How do you get a protein to hold on to an exposed strand, with backbone groups that want hydrogen bonds, while also covering the greasy helix face beside it and accommodating the lysines and arginine nearby? That was the problem posed by this site on a thioesterase domain-containing protein from a Sporosarcina species.

Here is the target, possibly a single domain of that protein: MGDVCVKTVVSDKVKNINNTLHGGAIVSLMDVAISSTLRSIHPEPVTTVSLTTNFINPAEFGKTVYASASIVDSKSRIRYVNSRVLDEDGKVIADGMGVFSLLKTNNKT

And here is the starting nanobody: QVQLQESGGGLVQAGGSLRLSCAASGNISSDDPMGWYRQAPGKEREFVAAIYSGDIEAYADSVKGRFTISRDNAKNTVYLQMNSLKPEDTAVYYCASGDGQYWGQGTQVTVSS

Numbering runs sequentially along each chain, not by an antibody scheme. Structures and outcomes alike were computed, not measured, with each change in binding reflecting how a prediction model rated that variant's interface.

At the start, the binder's E57, Y59 and D61 paired backbone to backbone with the target's K7, C5 and D3. From the binder's CDR2, Y52 and I56 leaned on the helix, and D55 formed a salt bridge with target K13. A script then chose mutations, building each candidate on the best design so far, the current lead.

## Candidate 1

We began in CDR3, with G98->R. The predicted effect was positive, and this became the current lead. Neither glycine nor arginine kept up any contact with the target, so the contacts did not explain the gain.

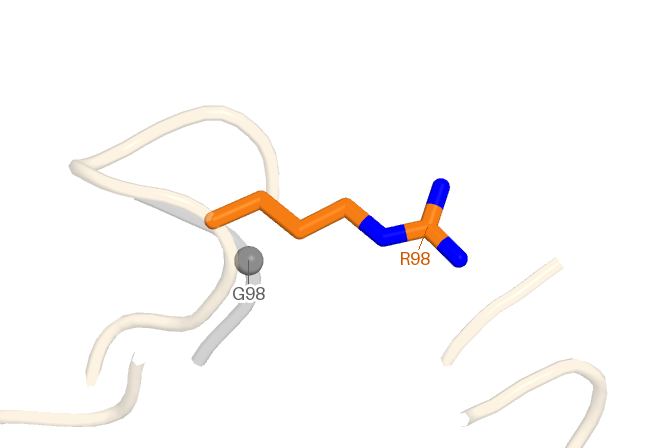
G98->R, with old side chains gray, new ones orange and target residues blue throughout the close-ups, though here no target residue is near enough to draw. Each close-up shows one of several predicted models, with close polar atoms joined by dashes; a bond that most other predictions lack is treated as absent in the text.

## Candidate 2

Y52->W, in CDR2, had a strongly negative predicted effect. Tyrosine had rested against target V32 and hydrogen-bonded to target S36; with tryptophan, the binder could not be placed reliably. Perhaps the larger ring did not fit against the helix. Tyrosine stayed.

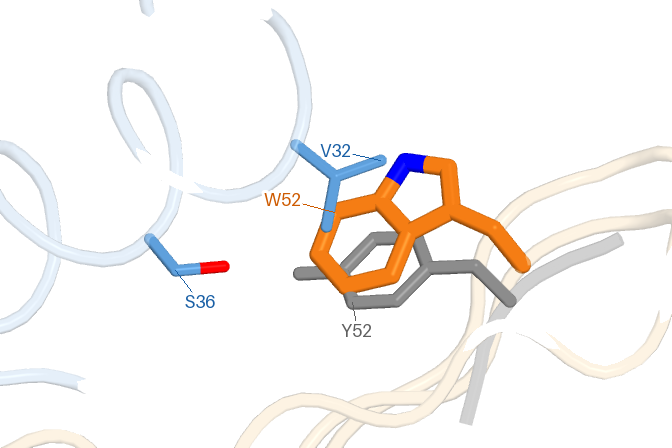
Y52->W beside target V32 and S36.

## Candidate 3

Back in CDR3 came D99->Y, and the predicted effect was sharply negative. Aspartate had lain against target R39, hydrogen-bonding to it through the backbone. The new complex was too uncertain to read, but removing a negative charge beside an arginine was a plausible cost. The current lead stood.

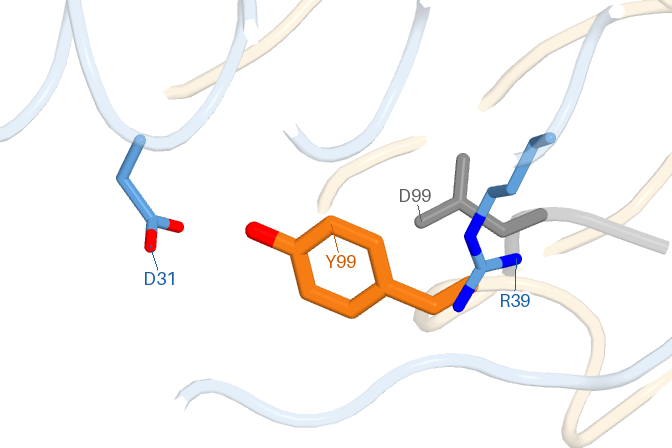
D99->Y with target D31 and R39.

## Candidate 4

For D55->G, in CDR2, the predicted effect was negative, and the mutation was dropped. Glycine kept the backbone hydrogen bond to target T8 but gave up the salt bridge with target K13. Next door, the binder's G54 lost its own bond to T8, which suggested a looser loop as well.

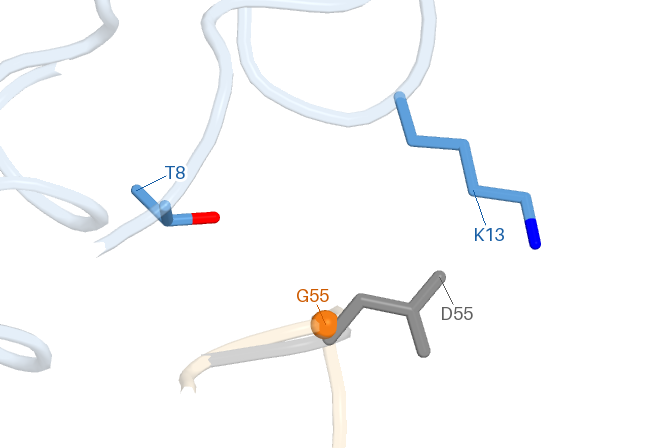
D55->G near target T8 and K13.

## Candidate 5

The CDR2 pair Y52->W/A58->L gave a large negative predicted effect and was discarded. In the current lead, Y52 had met target V32 and S36, while A58 only grazed target V4, C5, V6 and S36. No dependable arrangement emerged for the candidate. Since tryptophan alone had done much the same, we learned little about leucine.

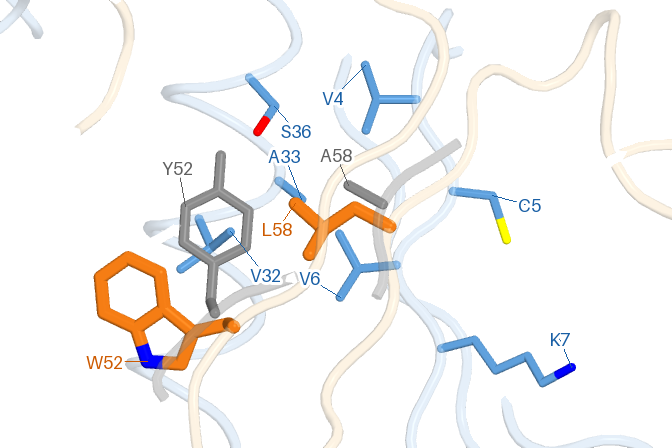
Y52->W/A58->L among target V4, C5, V6, K7, V32, A33 and S36.

## Candidate 6

D99->S put a small polar residue in CDR3. Its predicted effect was strongly negative, and the contact with target R39 gave way to an uncertain complex. Serine and tyrosine differ greatly in size but are both neutral, which pointed toward charge as the missing ingredient. Aspartate remained.

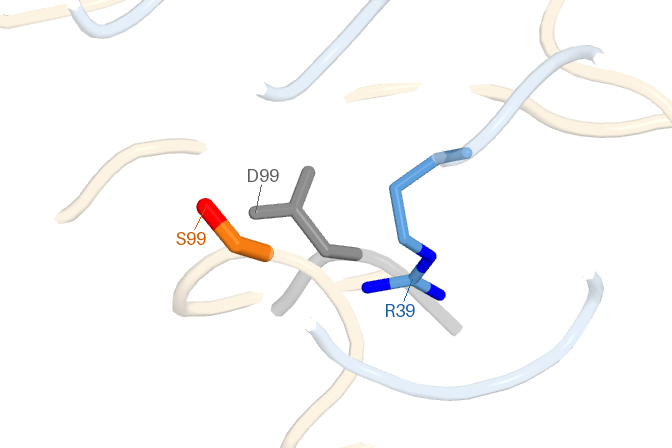
D99->S next to target R39.

## Candidate 7

With Y52->M, the predicted effect was negative. Methionine is hydrophobic and flexible, but has neither the ring that lay on target V32 nor a hydroxyl for target S36. Either loss might have mattered; the modelled placement was too doubtful to say. The current lead was unchanged.

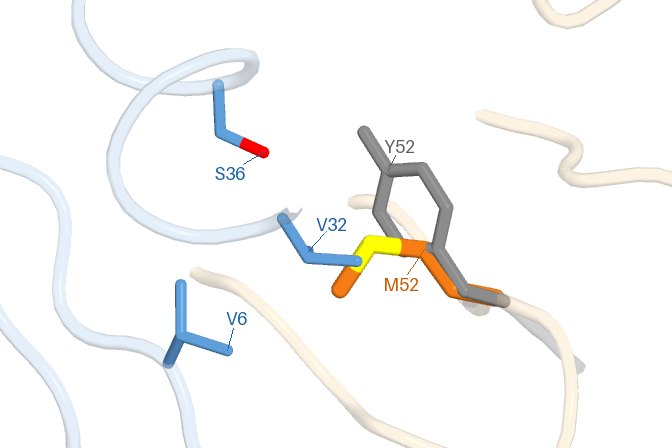
Y52->M laid onto the earlier design's pose, with target V6, V32 and S36.

## Candidate 8

Next was E57->N, in CDR2, whose predicted effect was heavily negative. Glutamate had paired with the backbone of target K7 and nestled against that lysine. Asparagine could in principle make the same backbone bond, yet no trustworthy complex resulted. Its shorter reach, missing charge or weaker preference for strands might have been responsible, and it was not kept.

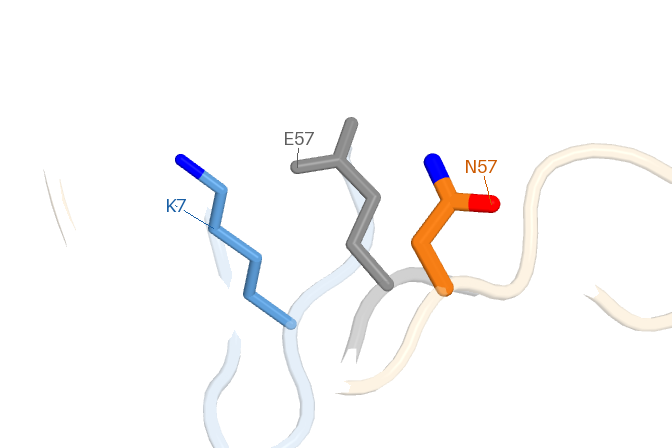
E57->N alongside target K7.

## Candidate 9

G54->K/E57->D changed CDR2 in two places, with a very negative predicted effect, and neither mutation was retained. The old residues had made backbone hydrogen bonds to target T8 and K7, respectively; the new ones could not be located with confidence. Aspartate preserved the charge at 57, but the accompanying lysine prevented a clean test of side-chain length.

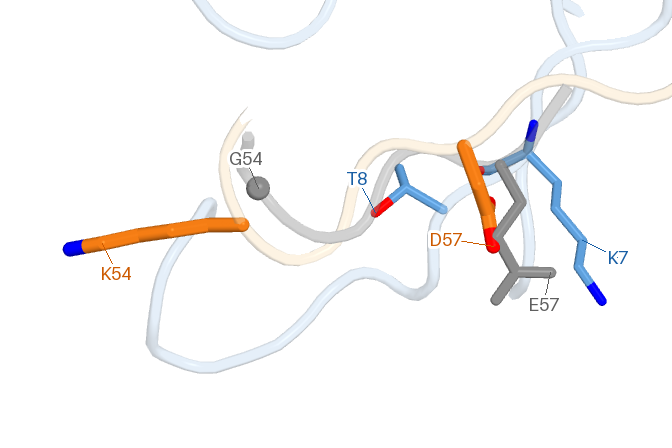
G54->K/E57->D with target K7 and T8.

## Candidate 10

Then came A58->V. The predicted effect was strongly positive, and valine joined R98 in the current lead. Where alanine had merely brushed target V4, C5, V6 and S36, valine sat against V4 and V6. Notice the location, between the binder's strand-pairing E57 and Y59. A beta-branched hydrophobic residue there probably filled spare space while supporting the extended backbone those neighbors needed.

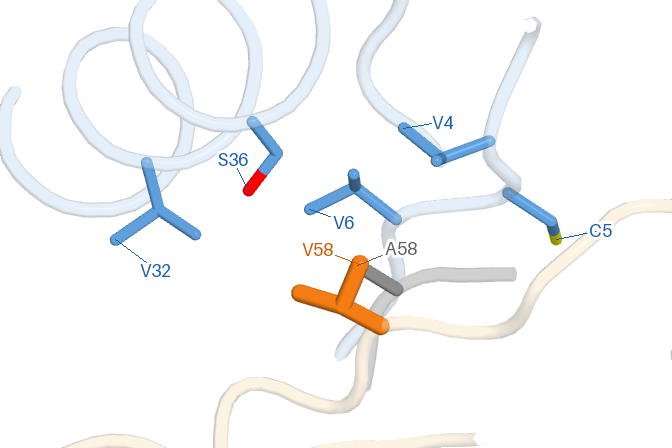
A58->V amid target V4, C5, V6, V32 and S36.

## Candidate 11

Combining Y52->H/D55->G produced a negative predicted effect, so the current lead held. Histidine still touched target V32, as had tyrosine, which by now lacked its bond to target S36. Glycine kept its backbone bond to target T8, but the salt bridge to target K13 vanished, along with the bond from binder G54 to T8. Those losses echoed D55->G alone, though histidine might have contributed.

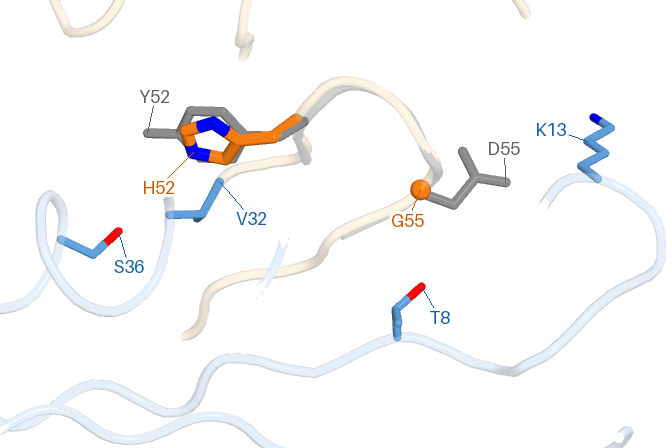
Y52->H/D55->G with target T8, K13, V32 and S36.

## Candidate 12

Y59->F removed a hydroxyl from CDR2, and the predicted effect was essentially neutral. Both residues paired with the backbone of target C5 and lay against target K7. The hydroxyl therefore looked dispensable, but with nothing gained, the current lead kept tyrosine.

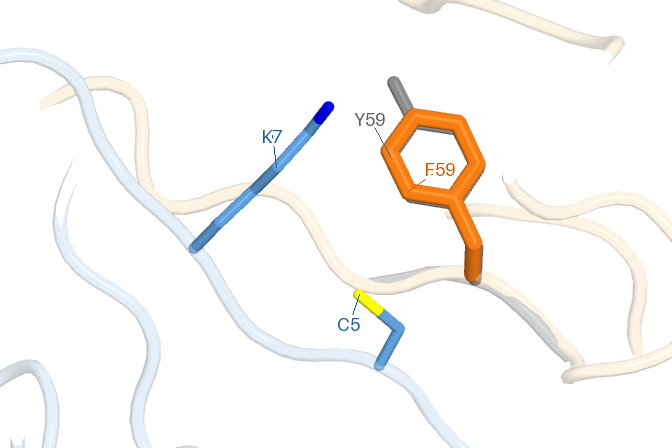
Y59->F beside target C5 and K7.

## Candidate 13

P33->D/G54->M spanned CDR1 and CDR2. Here the predicted effect was positive, and both mutations entered the current lead. Position 33 had no lasting target contact before or after. Methionine at 54 preserved the backbone bond to target T8 and reached target V14 and A25, nonpolar surface that glycine had no side chain to cover. That made an attractive explanation, but neither mutation was tried alone, so the credit belonged to the pair.

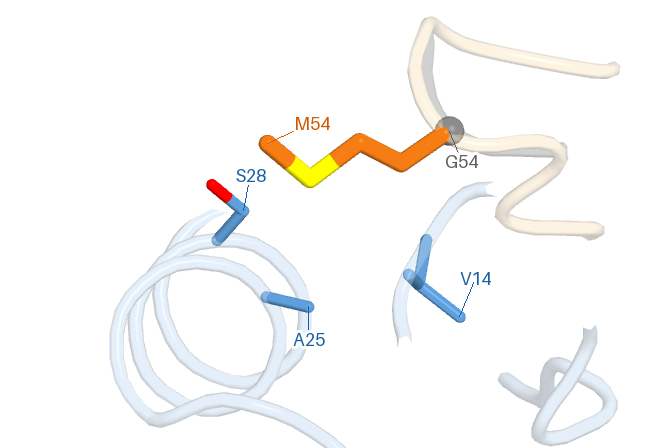
G54->M with target V14, A25 and S28.

## Candidate 14

The predicted effect of Y52->I was negative, and tyrosine was retained. Isoleucine still met target V32, but the binder's V58 lost its packing against target V4. The aromatic ring may thus have helped seat the neighboring strand, beyond simply touching the helix.

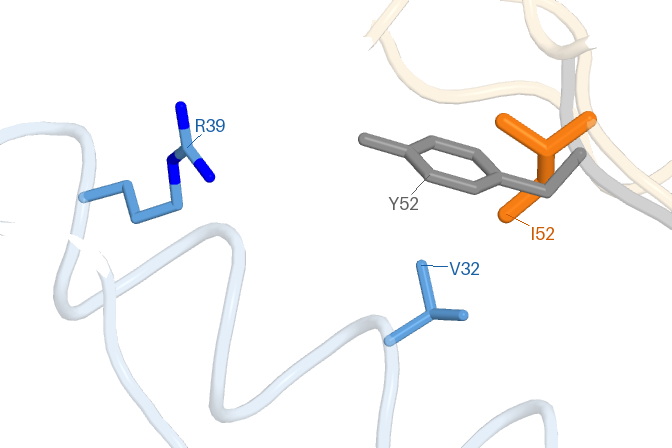
Y52->I near target V32 and R39.

## Candidate 15

I56->T, in CDR2, carried a negative predicted effect and was set aside. Isoleucine had stretched across target S28, L29 and V32, whereas threonine reached only L29 and V32. Both are beta-branched, so the likely costs were reduced coverage and a polar hydroxyl on a largely greasy surface.

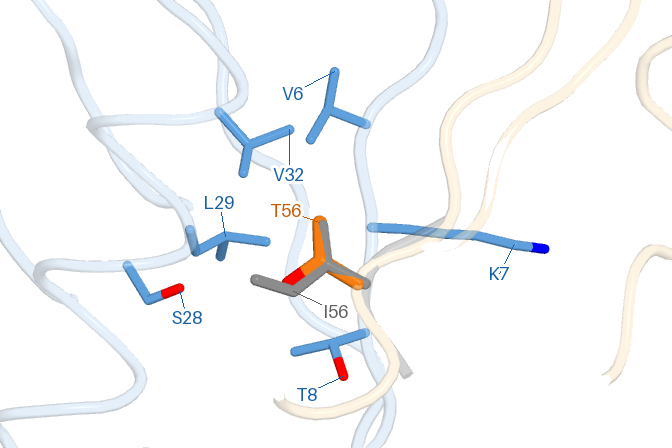
I56->T among target V6, K7, T8, S28, L29 and V32.

## Candidate 16

E57->F/D99->Y traded acids for aromatic rings; the predicted effect was negative. Phenylalanine maintained the backbone pairing and packing with target K7. Aspartate 99, however, had by this stage formed a salt bridge with target R39, which tyrosine scarcely reached. The binder's framework F47 gained contact with target V4, evidently without compensating. The lost bridge fitted the earlier results at 99, although the two mutations' shares could not be separated. Both acids stayed.

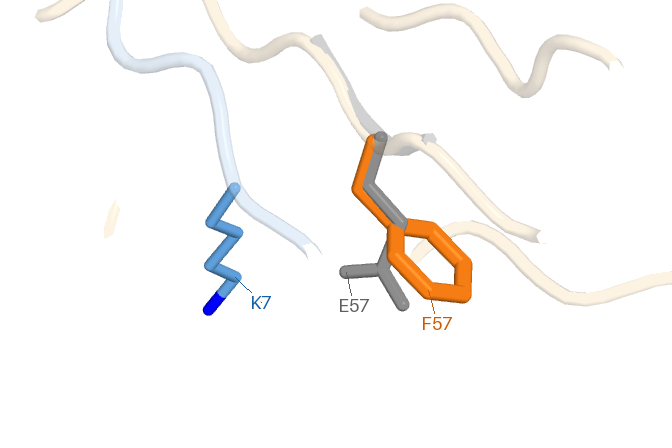
E57->F against target K7.

## Candidate 17

For Y59->V, the predicted effect came out negative, leaving the current lead in place. The backbone bond to target C5 survived, but packing against target K7 did not. Elsewhere, binder E57 gained a salt bridge to K7, binder D61 met target V4, and binder R98 came close to the like-charged target R39. Given that phenylalanine had been tolerated, losing the ring was a reasonable explanation, possibly compounded by that repulsion.

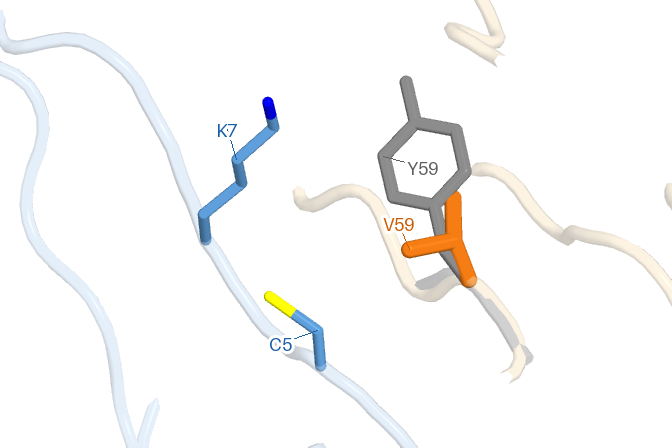
Y59->V with target C5 and K7.

## The design and its lessons

The best design overall was candidate 13, carrying P33->D/G54->M/A58->V/G98->R. Relative to the start, the predicted effect was strongly positive, and its interface was modelled with confidence.

Here is its sequence: QVQLQESGGGLVQAGGSLRLSCAASGNISSDDDMGWYRQAPGKEREFVAAIYSMDIEVYADSVKGRFTISRDNAKNTVYLQMNSLKPEDTAVYYCASRDGQYWGQGTQVTVSS

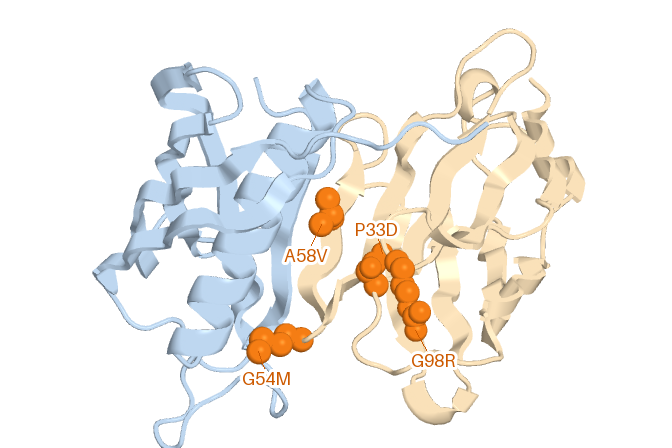
The whole final complex, with the target pale blue, the binder pale orange and the side chains that differ from the start as orange spheres.

So what did this target want? The predictions favored an interface carried by CDR2 and the adjoining framework, with binder positions 57, 59 and 61 pairing along the backbone of target K7, C5 and D3, and binder K64 resting on C5. On that strand they preferred glutamate at 57, valine at 58 against target V4 and V6, and an aromatic ring at 59 beside target K7.

Over the helix, they favored the binder's tyrosine at 52 and hydrophobic isoleucine at 56. Methionine at 54 extended the nonpolar contact, though its benefit was seen only together with binder D33. Aspartates at binder positions 55 and 99 answered target K13 and R39, while binder R98 helped for reasons the contacts did not reveal.

The predictions argued against swapping the binder's Y52 for a bulkier or nonaromatic residue, making 56 smaller and polar, putting asparagine at 57, removing the ring at 59, or neutralizing 55 or 99. What they favored was an intact backbone pairing, with close-fitting hydrophobic side chains around it and acids facing the target's positive charges.